The target is a DUF1990 domain-containing protein from Actinomycetota. Its binding site is largely hydrophobic, combining helical surfaces with nonpolar side chains from strands and loops, and a few arginines lie among them.

Target sequence: MLIDDFMPAFDVRERHHTLVLSSSDRAYEAARGIDLARSRAIRGLFAARGLPRLLRDRHRSPARSWTLDDLLGAGFVWLGEEPGREFVLGIVGTFWKPKGGIDRISPQDFVSYDHHGQAKGAWNFRVVPDGDERSFVTTETRVRVPDEASRRKFMLYWAAIGPFSGLIRKQALSLIKADAERA

The starting design is a 94-residue minibinder with four helices and a phenylalanine-rich C-terminal tail: DDLKKVEKLAKKLAKLLVKGFNGDDKEVKEFIELLESMYKILKKNGMSDEFLKALKKVIKELKEKEDKNEKDPKVYKAVILRFALYFFPDFFFH

Modelled complex:
Amino acid sequence: MLIDDFMPAFDVRERHHTLVLSSSDRAYEAARGIDLARSRAIRGLFAARGLPRLLRDRHRSPARSWTLDDLLGAGFVWLGEEPGREFVLGIVGTFWKPKGGIDRISPQDFVSYDHHGQAKGAWNFRVVPDGDERSFVTTETRVRVPDEASRRKFMLYWAAIGPFSGLIRKQALSLIKADAERA
Amino acid sequence: DDLKKVEKLAKKLAKLLVKGFNGDDKEVKEFIELLESMYKILKKNGMSDEFLKALKKVIKELKEKEDKNEKDPKVYKAVILRFALYFFPDFFFH
Repeated sequence: MLIDDFMPAFDVRERHHTLVLSSSDRAYEAARGIDLARSRAIRGLFAARGLPRLLRDRHRSPARSWTLDDLLGAGFVWLGEEPGREFVLGIVGTFWKPKGGIDRISPQDFVSYDHHGQAKGAWNFRVVPDGDERSFVTTETRVRVPDEASRRKFMLYWAAIGPFSGLIRKQALSLIKADAERA
Repeated sequence: DDLKKVEKLAKKLAKLLVKGFNGDDKEVKEFIELLESMYKILKKNGMSDEFLKALKKVIKELKEKEDKNEKDPKVYKAVILRFALYFFPDFFFH
């Protein structure tokens, strides 16, 4: 898997998959074109956070998208792609903390990135054909926290929050399935 | 061990959200018990004060709504989802 080239060692791994009743090319195109904001469940999660500006700025109509381009704009880095099979995003920083942030890096610096007190994450989508009209789509999240003291705190955090992050990943797969099977 | 116990509790909470939370008294009590159990284990294991304060605030809010006989499942779901989203990176919510 391409993700192994960027993060072979990790402290946590979360995998999800779904069967898609389409060719692998269609499933991959759907993954490449994902927009997380199309999920009612994900929109519900965002609304539950209660944006303070929603009541003060009534003239704005927040039709937001959450595509791969939006993720790159937010600080994810495009690590690589095997067209039709897998693409991998990376992220580094203190993003796992309540008030954490994202450090901007080049893709070339991701593998060697090993900052004390920080984490790095890798996120893929991979498509495996199962004949001409069926495919398995998988998504995997890996996180590495190089500093041992930070890693222990991260593991506790991940145990508590990880299953909720999994809801977002499952919704992503559901969107891919719906898009690929629609056509 | 304690880490696995926390993960098991969090999985139960996430499953209740996915299945559709009906908001009846039994489900609300189950959510509160799971969160209180998780709070105890996290505190014992040195979770950050900021995280523990956020979790305790969620538990208090759920109990207050239960005491006021709140029946709308969306109200309880919003409180629980706000806890989960408190710890996601802000860039998901721009």

Every structure and outcome here comes from prediction, and none has been measured. At the start, binder helix 1 lies along the target's helical stretch from M155 to L167, helix 4 meets target L45, R49 and Y157, and the tail reaches target F46, F76 and F95. Each trial modifies the best design so far, the incumbent, and substitutions always refer to the binder.

Trial 1 makes K77I in helix 4, and the modelled interface is essentially unchanged. Neither lysine nor isoleucine holds a steady contact with the target, so the added hydrophobic surface apparently has nothing to bury against. Binder F91 loses its contact with target I91 at no evident cost. The starting design remains the incumbent.

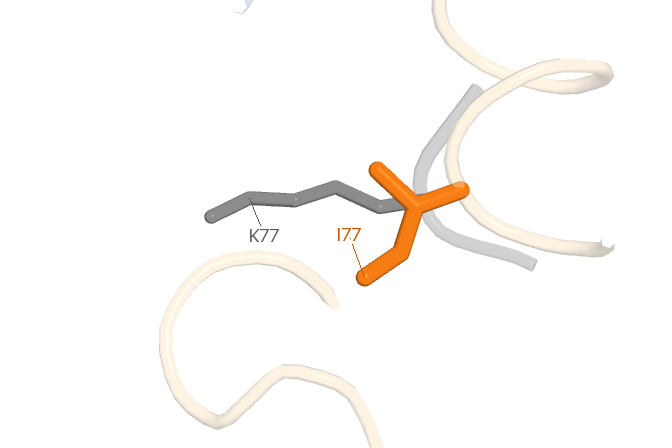
K77I, with no target residue near enough to draw; close-ups show the old side chain in gray, the new one in orange and target residues in blue. In every panel, a dashed line is a polar contact in that particular model; the text counts only contacts that most of the models share.

Trial 2, V6W+L81F+F92L+F93L, scores far below the incumbent. Originally, binder V6 rests on target A159 and A160, binder L81 on target L45 and A48, and binder F93 on target F46 and R49, while binder F92 only grazes the surface. The variant cannot be placed reliably, so its contacts are unknown. Tryptophan may be too large where helix 1 lies against two alanines, but the other substitutions could share the blame.

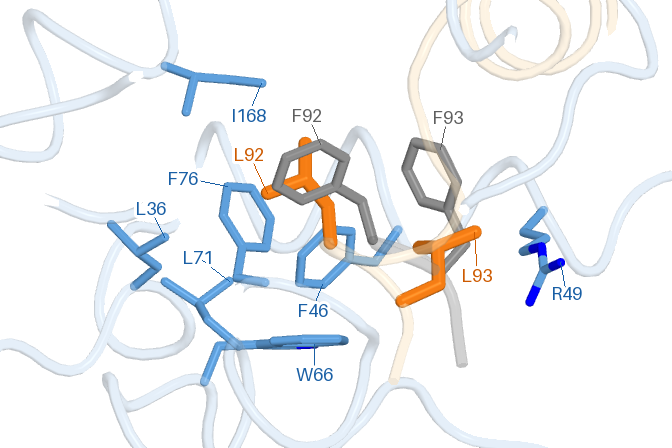
F92L and F93L, with target residues including F46, R49, W66 and I168.

Trial 3, K11Y+F92M, is predicted to weaken binding. Tyrosine in helix 1 lies against target P163 just as lysine does. In the tail, methionine trades faint contacts with target F46 and W66 for equally faint ones with target F76, I168 and R169. Binder L13 also comes off target F164. Losing that packing with no firm gain may explain the decline, though neither substitution is isolated.

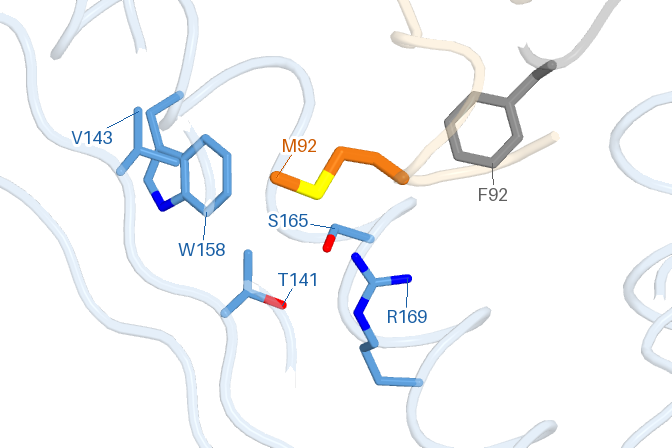
F92M with target W158, S165 and R169, the old binder overlaid on the new pose.

In trial 4, F51D, the modelled interface deteriorates sharply. Binder F51, in helix 3, sits against target Y157, and with aspartate there the prediction finds no dependable binding mode. A charged carboxylate is costly to bury and cannot replace an aromatic ring's packing. Because the substitution comes alone, the loss can be assigned to it, although the damage might involve the binder's own fold as well as the interface.

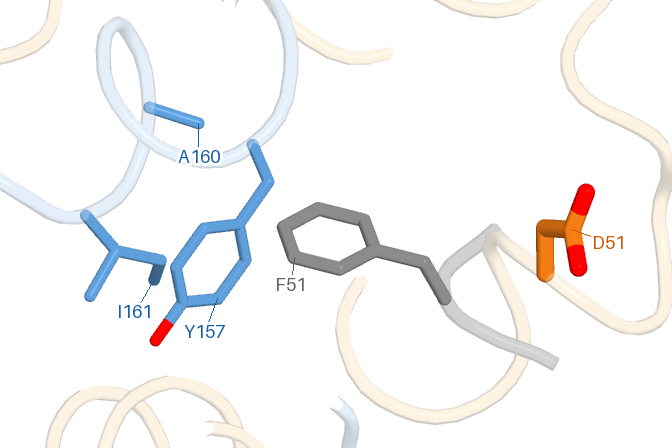
F51D overlaid on the earlier design's pose, beside target Y157, A160 and I161.

Trial 5 combines V6Q+A10W+K11F+F51W, and the predicted effect is strongly negative. Binder V6, A10 and K11 line the side of helix 1 that covers target A159, A160 and P163, while binder F51 meets target Y157. No trustworthy pose emerges for the variant. Small residues let helices approach closely, so tryptophan at position 10 could wedge them apart, but that is only one candidate cause.

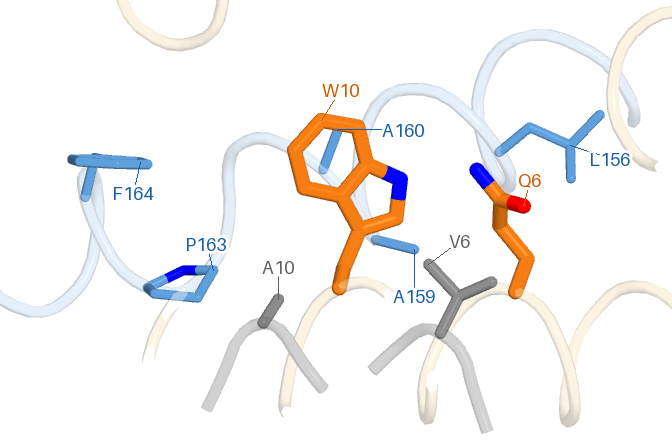
A10W and V6Q, with target L156, A159, A160, P163 and F164.

Trial 6, A10S+K74M+F88I+F93N, scores level with the incumbent and is not kept. Serine preserves alanine's packing on target A160 and P163 and adds a hydrogen bond to the A160 backbone. Isoleucine gives up most of binder F88's contact with target F164, S165 and I168, asparagine lets go of target F46 and R49, and binder position 74 stays out of contact. Meanwhile binder F92 settles onto target W66. Gains and losses may cancel, or each may simply be small.

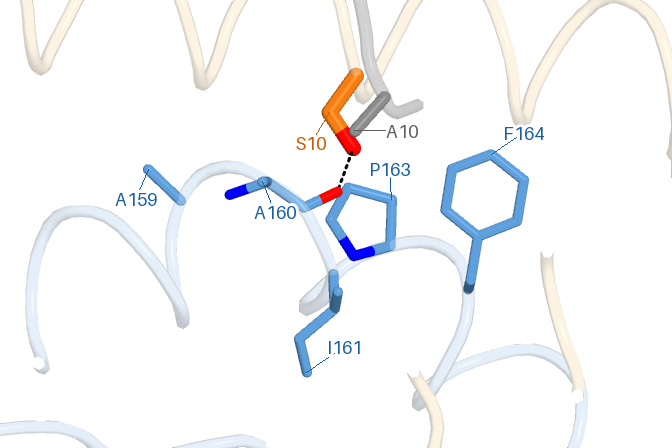
A10S beside target A159, A160, I161, P163 and F164.

Trial 7 introduces L85E in helix 4 and is expected to leave affinity about the same. Leucine's packing against target L45 and R49 gives way to a salt bridge with R49, and binder L13 loses target F164. Arginine offers both an aliphatic stem and a charged tip, which may be why either residue is acceptable here. The substitution is not carried forward.

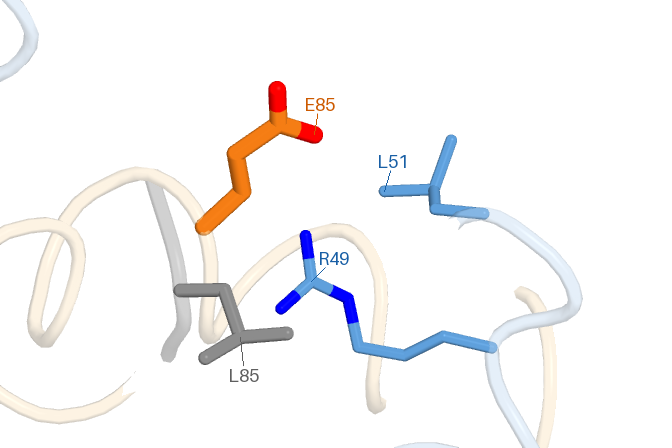
L85E with target R49 and L51, the old binder overlaid on the new pose.

Trial 8, L3P+V6I+K11M+F91Y, is expected to reduce affinity greatly. In the incumbent, binder L3 covers target M155 and L156, binder V6 and K11 continue along that helical stretch, and binder F91 sits among target F76, I91 and I102. The variant's placement is too uncertain to read contacts from. Proline could disturb the start of helix 1, isoleucine could crowd it, and tyrosine brings a hydroxyl into nonpolar surroundings.

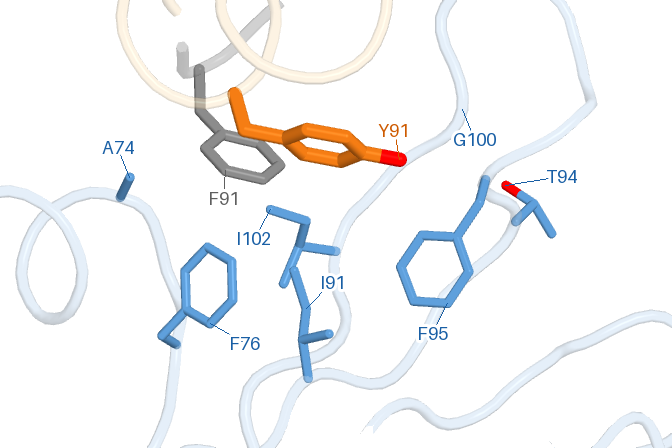
F91Y among target residues including F76, I91, F95 and I102.

With A10F+F87D+D90W+F91V, trial 9 scores far below the incumbent. Binder F87 normally packs against target Y157 and I161, and binder D90 pairs with target R49. This set puts a charge on that hydrophobic patch, removes the salt-bridging carboxylate, shrinks binder F91 and adds a ring facing target A160 and P163. Any of these could hurt, and there is no credible pose to help distinguish them.

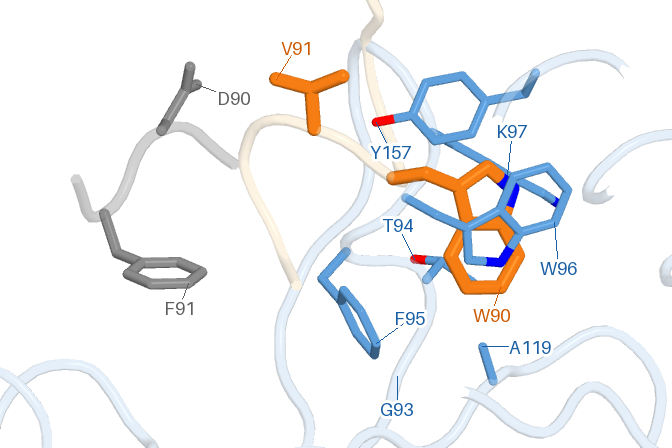
D90W and F91V overlaid on the earlier design's pose, near target F95, W96 and Y157.

Trial 10 makes A10I+E50D+Y86Q+F93K, and the modelled interface deteriorates badly. Binder E50 and Y86 both touch target P98 beforehand, and the lysine replaces a ring that lies against target F46 and the positively charged R49. The new complex is not confidently predicted. Every set with a bulky residue at binder position 10 has now done poorly, which suggests a size limit without proving one.

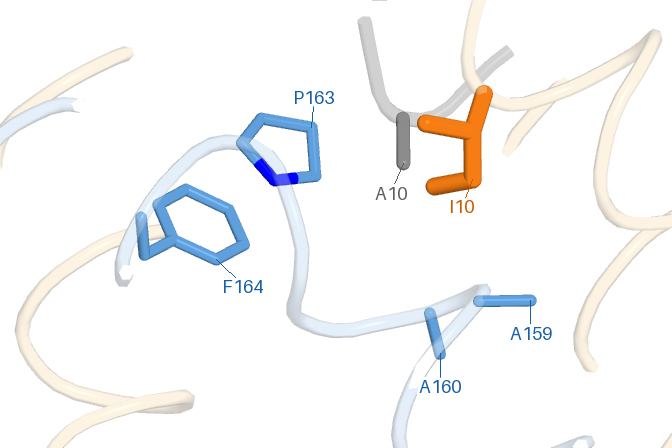
A10I with target A159, A160, P163 and F164.

For trial 11, E7R+F88I, the predicted effect is neutral. Arginine touches target A159 as glutamate does, so charge seems to matter little at this spot on helix 1. In the tail, isoleucine keeps target I168, loses target F164 and S165, and gains a backbone hydrogen bond to target R49. As in trial 6, an aliphatic residue appears tolerable at position 88. The incumbent stays.

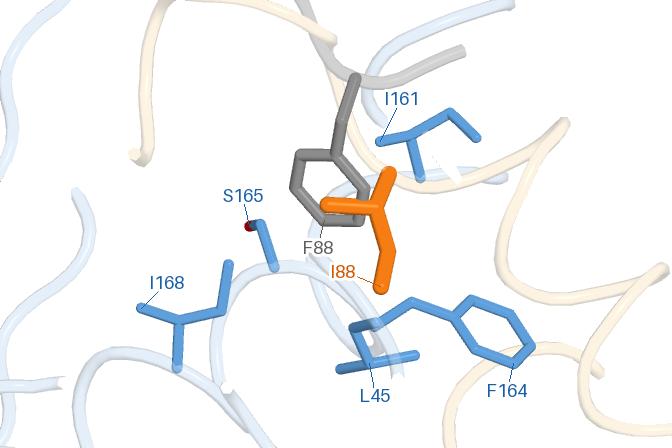
F88I with target L45, I161, F164, S165 and I168.

Trial 12, V6I+L42V, is predicted to weaken binding substantially. Binder V6 faces target A159 and A160, and binder L42, in helix 2, touches target L156. The variant has no reliable pose, so contacts do not explain why such conservative changes cost so much. One possibility is a tight fit that is upset by either an extra methyl group at position 6 or a shorter, beta-branched residue at 42.

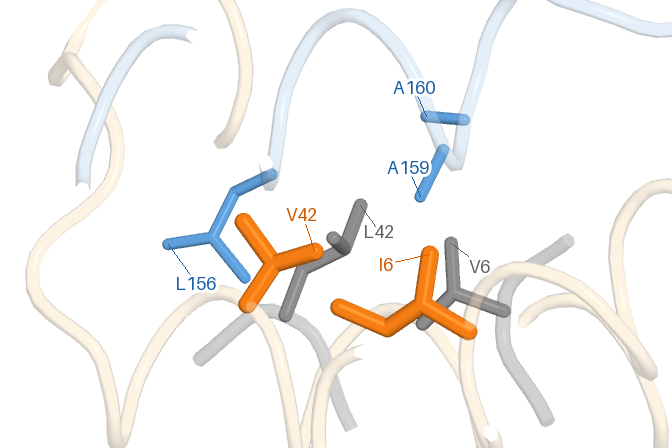
V6I and L42V beside target L156, A159 and A160.

Trial 13 makes H94L at the C-terminus, and the modelled interface improves. Histidine only brushes target W66, whereas leucine nestles against target L71, F76 and W123 and forms a backbone hydrogen bond to target R169. Elsewhere, binder F91 gains target T141 and V143, and binder L42 gains target A160. A nonpolar end residue probably lets the tail seat in a hydrophobic pocket that the more polar histidine leaves unused. H94L is carried forward in the new incumbent.

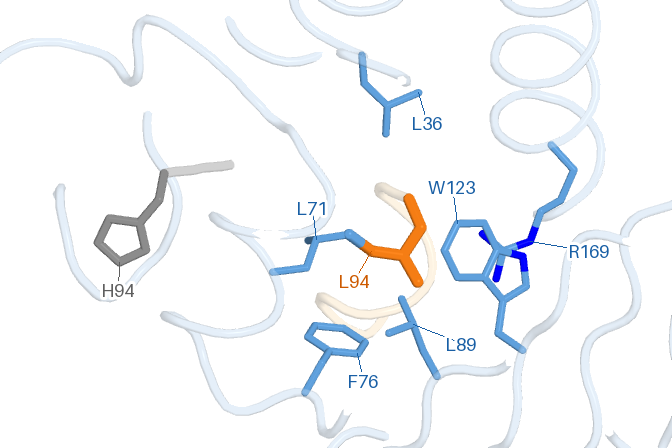
H94L with target L71, F76, W123 and R169, the old binder overlaid on the new pose.

Trial 14 adds A10S+A14V+N22T+Y86K and scores above that incumbent. Serine again hydrogen-bonds to the backbone of target A160, and valine offers more nonpolar surface to target P163 and F164, the same partners alanine has. Binder loop position 22 stays off the interface, position 86 swaps a marginal contact with target P98 for one with target R49, and binder F92 picks up target I161. The helix 1 pair is the likeliest source of the gain, but A10S also appears in a neutral set and nothing is isolated. All four are kept.

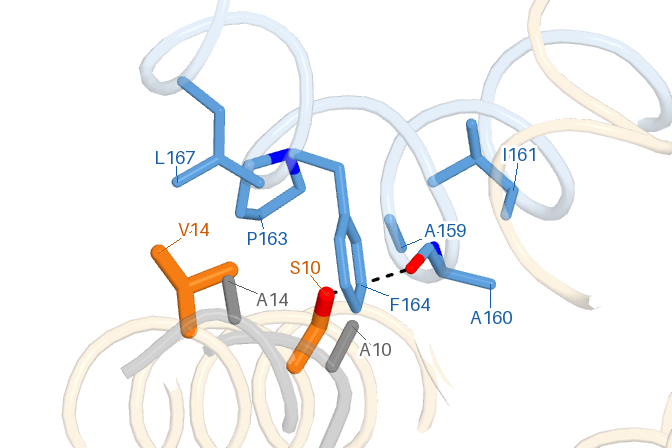
A10S and A14V, with target residues including A160, P163, F164 and L167.

In trial 15, M47F+F51W+F93M+L94Q, the predicted effect is strongly negative. Binder F47 keeps methionine's contacts with target L156 and Y157, but the pose shifts and binder position 51 moves from target I161 to P98. Binder M93 leaves target F46, W66 and I168 for R49 and R53. Glutamine at 94 loses leucine's packing on target F76 and W123, along with its backbone hydrogen bonds, and binder F91 comes off target V143 and W158. A few contacts form elsewhere without compensating. An unseated tail would fit trial 13, though L94Q cannot be blamed alone.

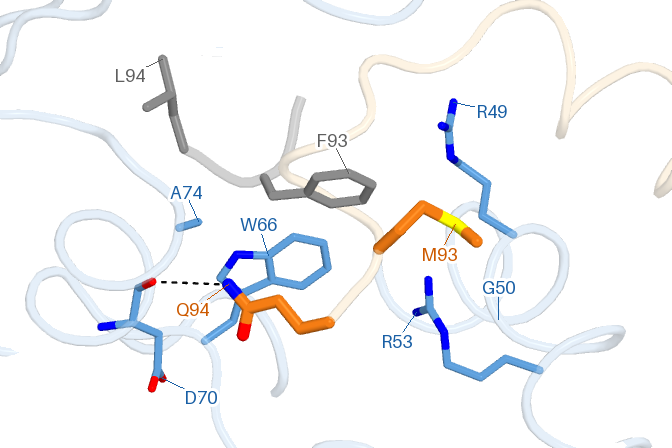
F93M and L94Q with target R49, R53, W66 and A74, the old binder overlaid on the new pose.

Trial 16 applies I80V+F91L to the incumbent from trial 14 and is expected to enhance affinity. Valine in helix 4 drops isoleucine's contact with target F164, which binder L13 now picks up. Leucine at 91 keeps target F95 and T141, exchanges target V143 and W158 for W123, and adds a backbone hydrogen bond to target R169. Binder F88 loses target I161, but binder P89 now rests on target F95, and binder D90 pairs with F95 backbone to backbone. The smaller leucine may let the tail settle more snugly, though the two substitutions are not tested apart. Both are kept.

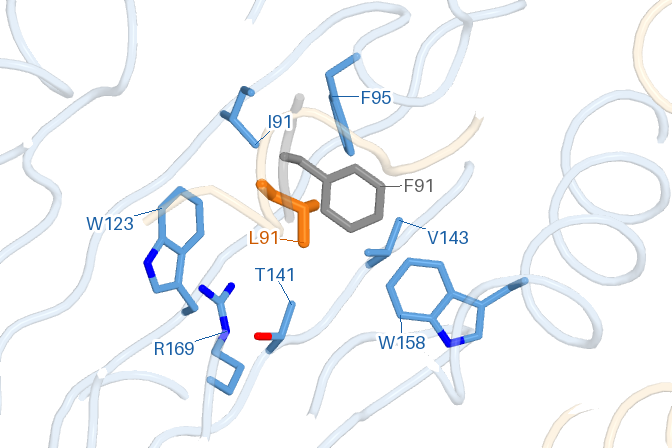
F91L among target residues including F95, W123, T141 and R169.

The best design overall is that of trial 16, which carries A10S+A14V+N22T+I80V+Y86K+F91L+H94L and scores far above the start, with a confidently predicted interface.

Final sequence: DDLKKVEKLSKKLVKLLVKGFTGDDKEVKEFIELLESMYKILKKNGMSDEFLKALKKVIKELKEKEDKNEKDPKVYKAVVLRFALKFFPDLFFL

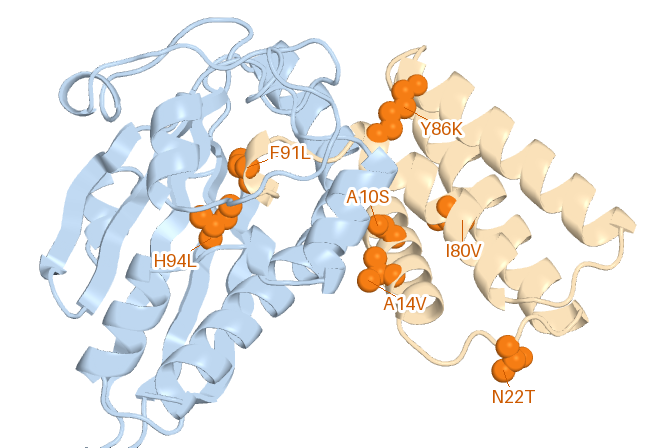
The whole final complex, with the target in pale blue, the binder in pale orange and side chains that differ from the start as orange spheres.

For this target, the predictions favor a close-fitting helix paired with a hydrophobic tail. On binder helix 1, that means compact residues (V6, S10 and V14) against target A159, A160 and P163, with leucines at 3, 13 and 17 covering target L156 and F164. Binder L42, M47, F51 and F87 extend the nonpolar cover over target L156, Y157 and I161.

In the tail, the best-supported preference is leucine at 94, which ends up among target L36, L71, W123 and F125. The favored design also has leucine at 91 and phenylalanines at 92 and 93, with backbone hydrogen bonds from the tail to target F95 and R169 and a salt bridge from binder D90 to target R53. Binder positions 7, 77, 85 and 88 accept the alternatives tried, without a predicted gain.

The clearest thing to avoid is aspartate at binder position 51. On the weaker evidence of combined substitutions, the predictions also disfavor bulky residues at 10, anything larger than valine at 6, and a polar residue at 94.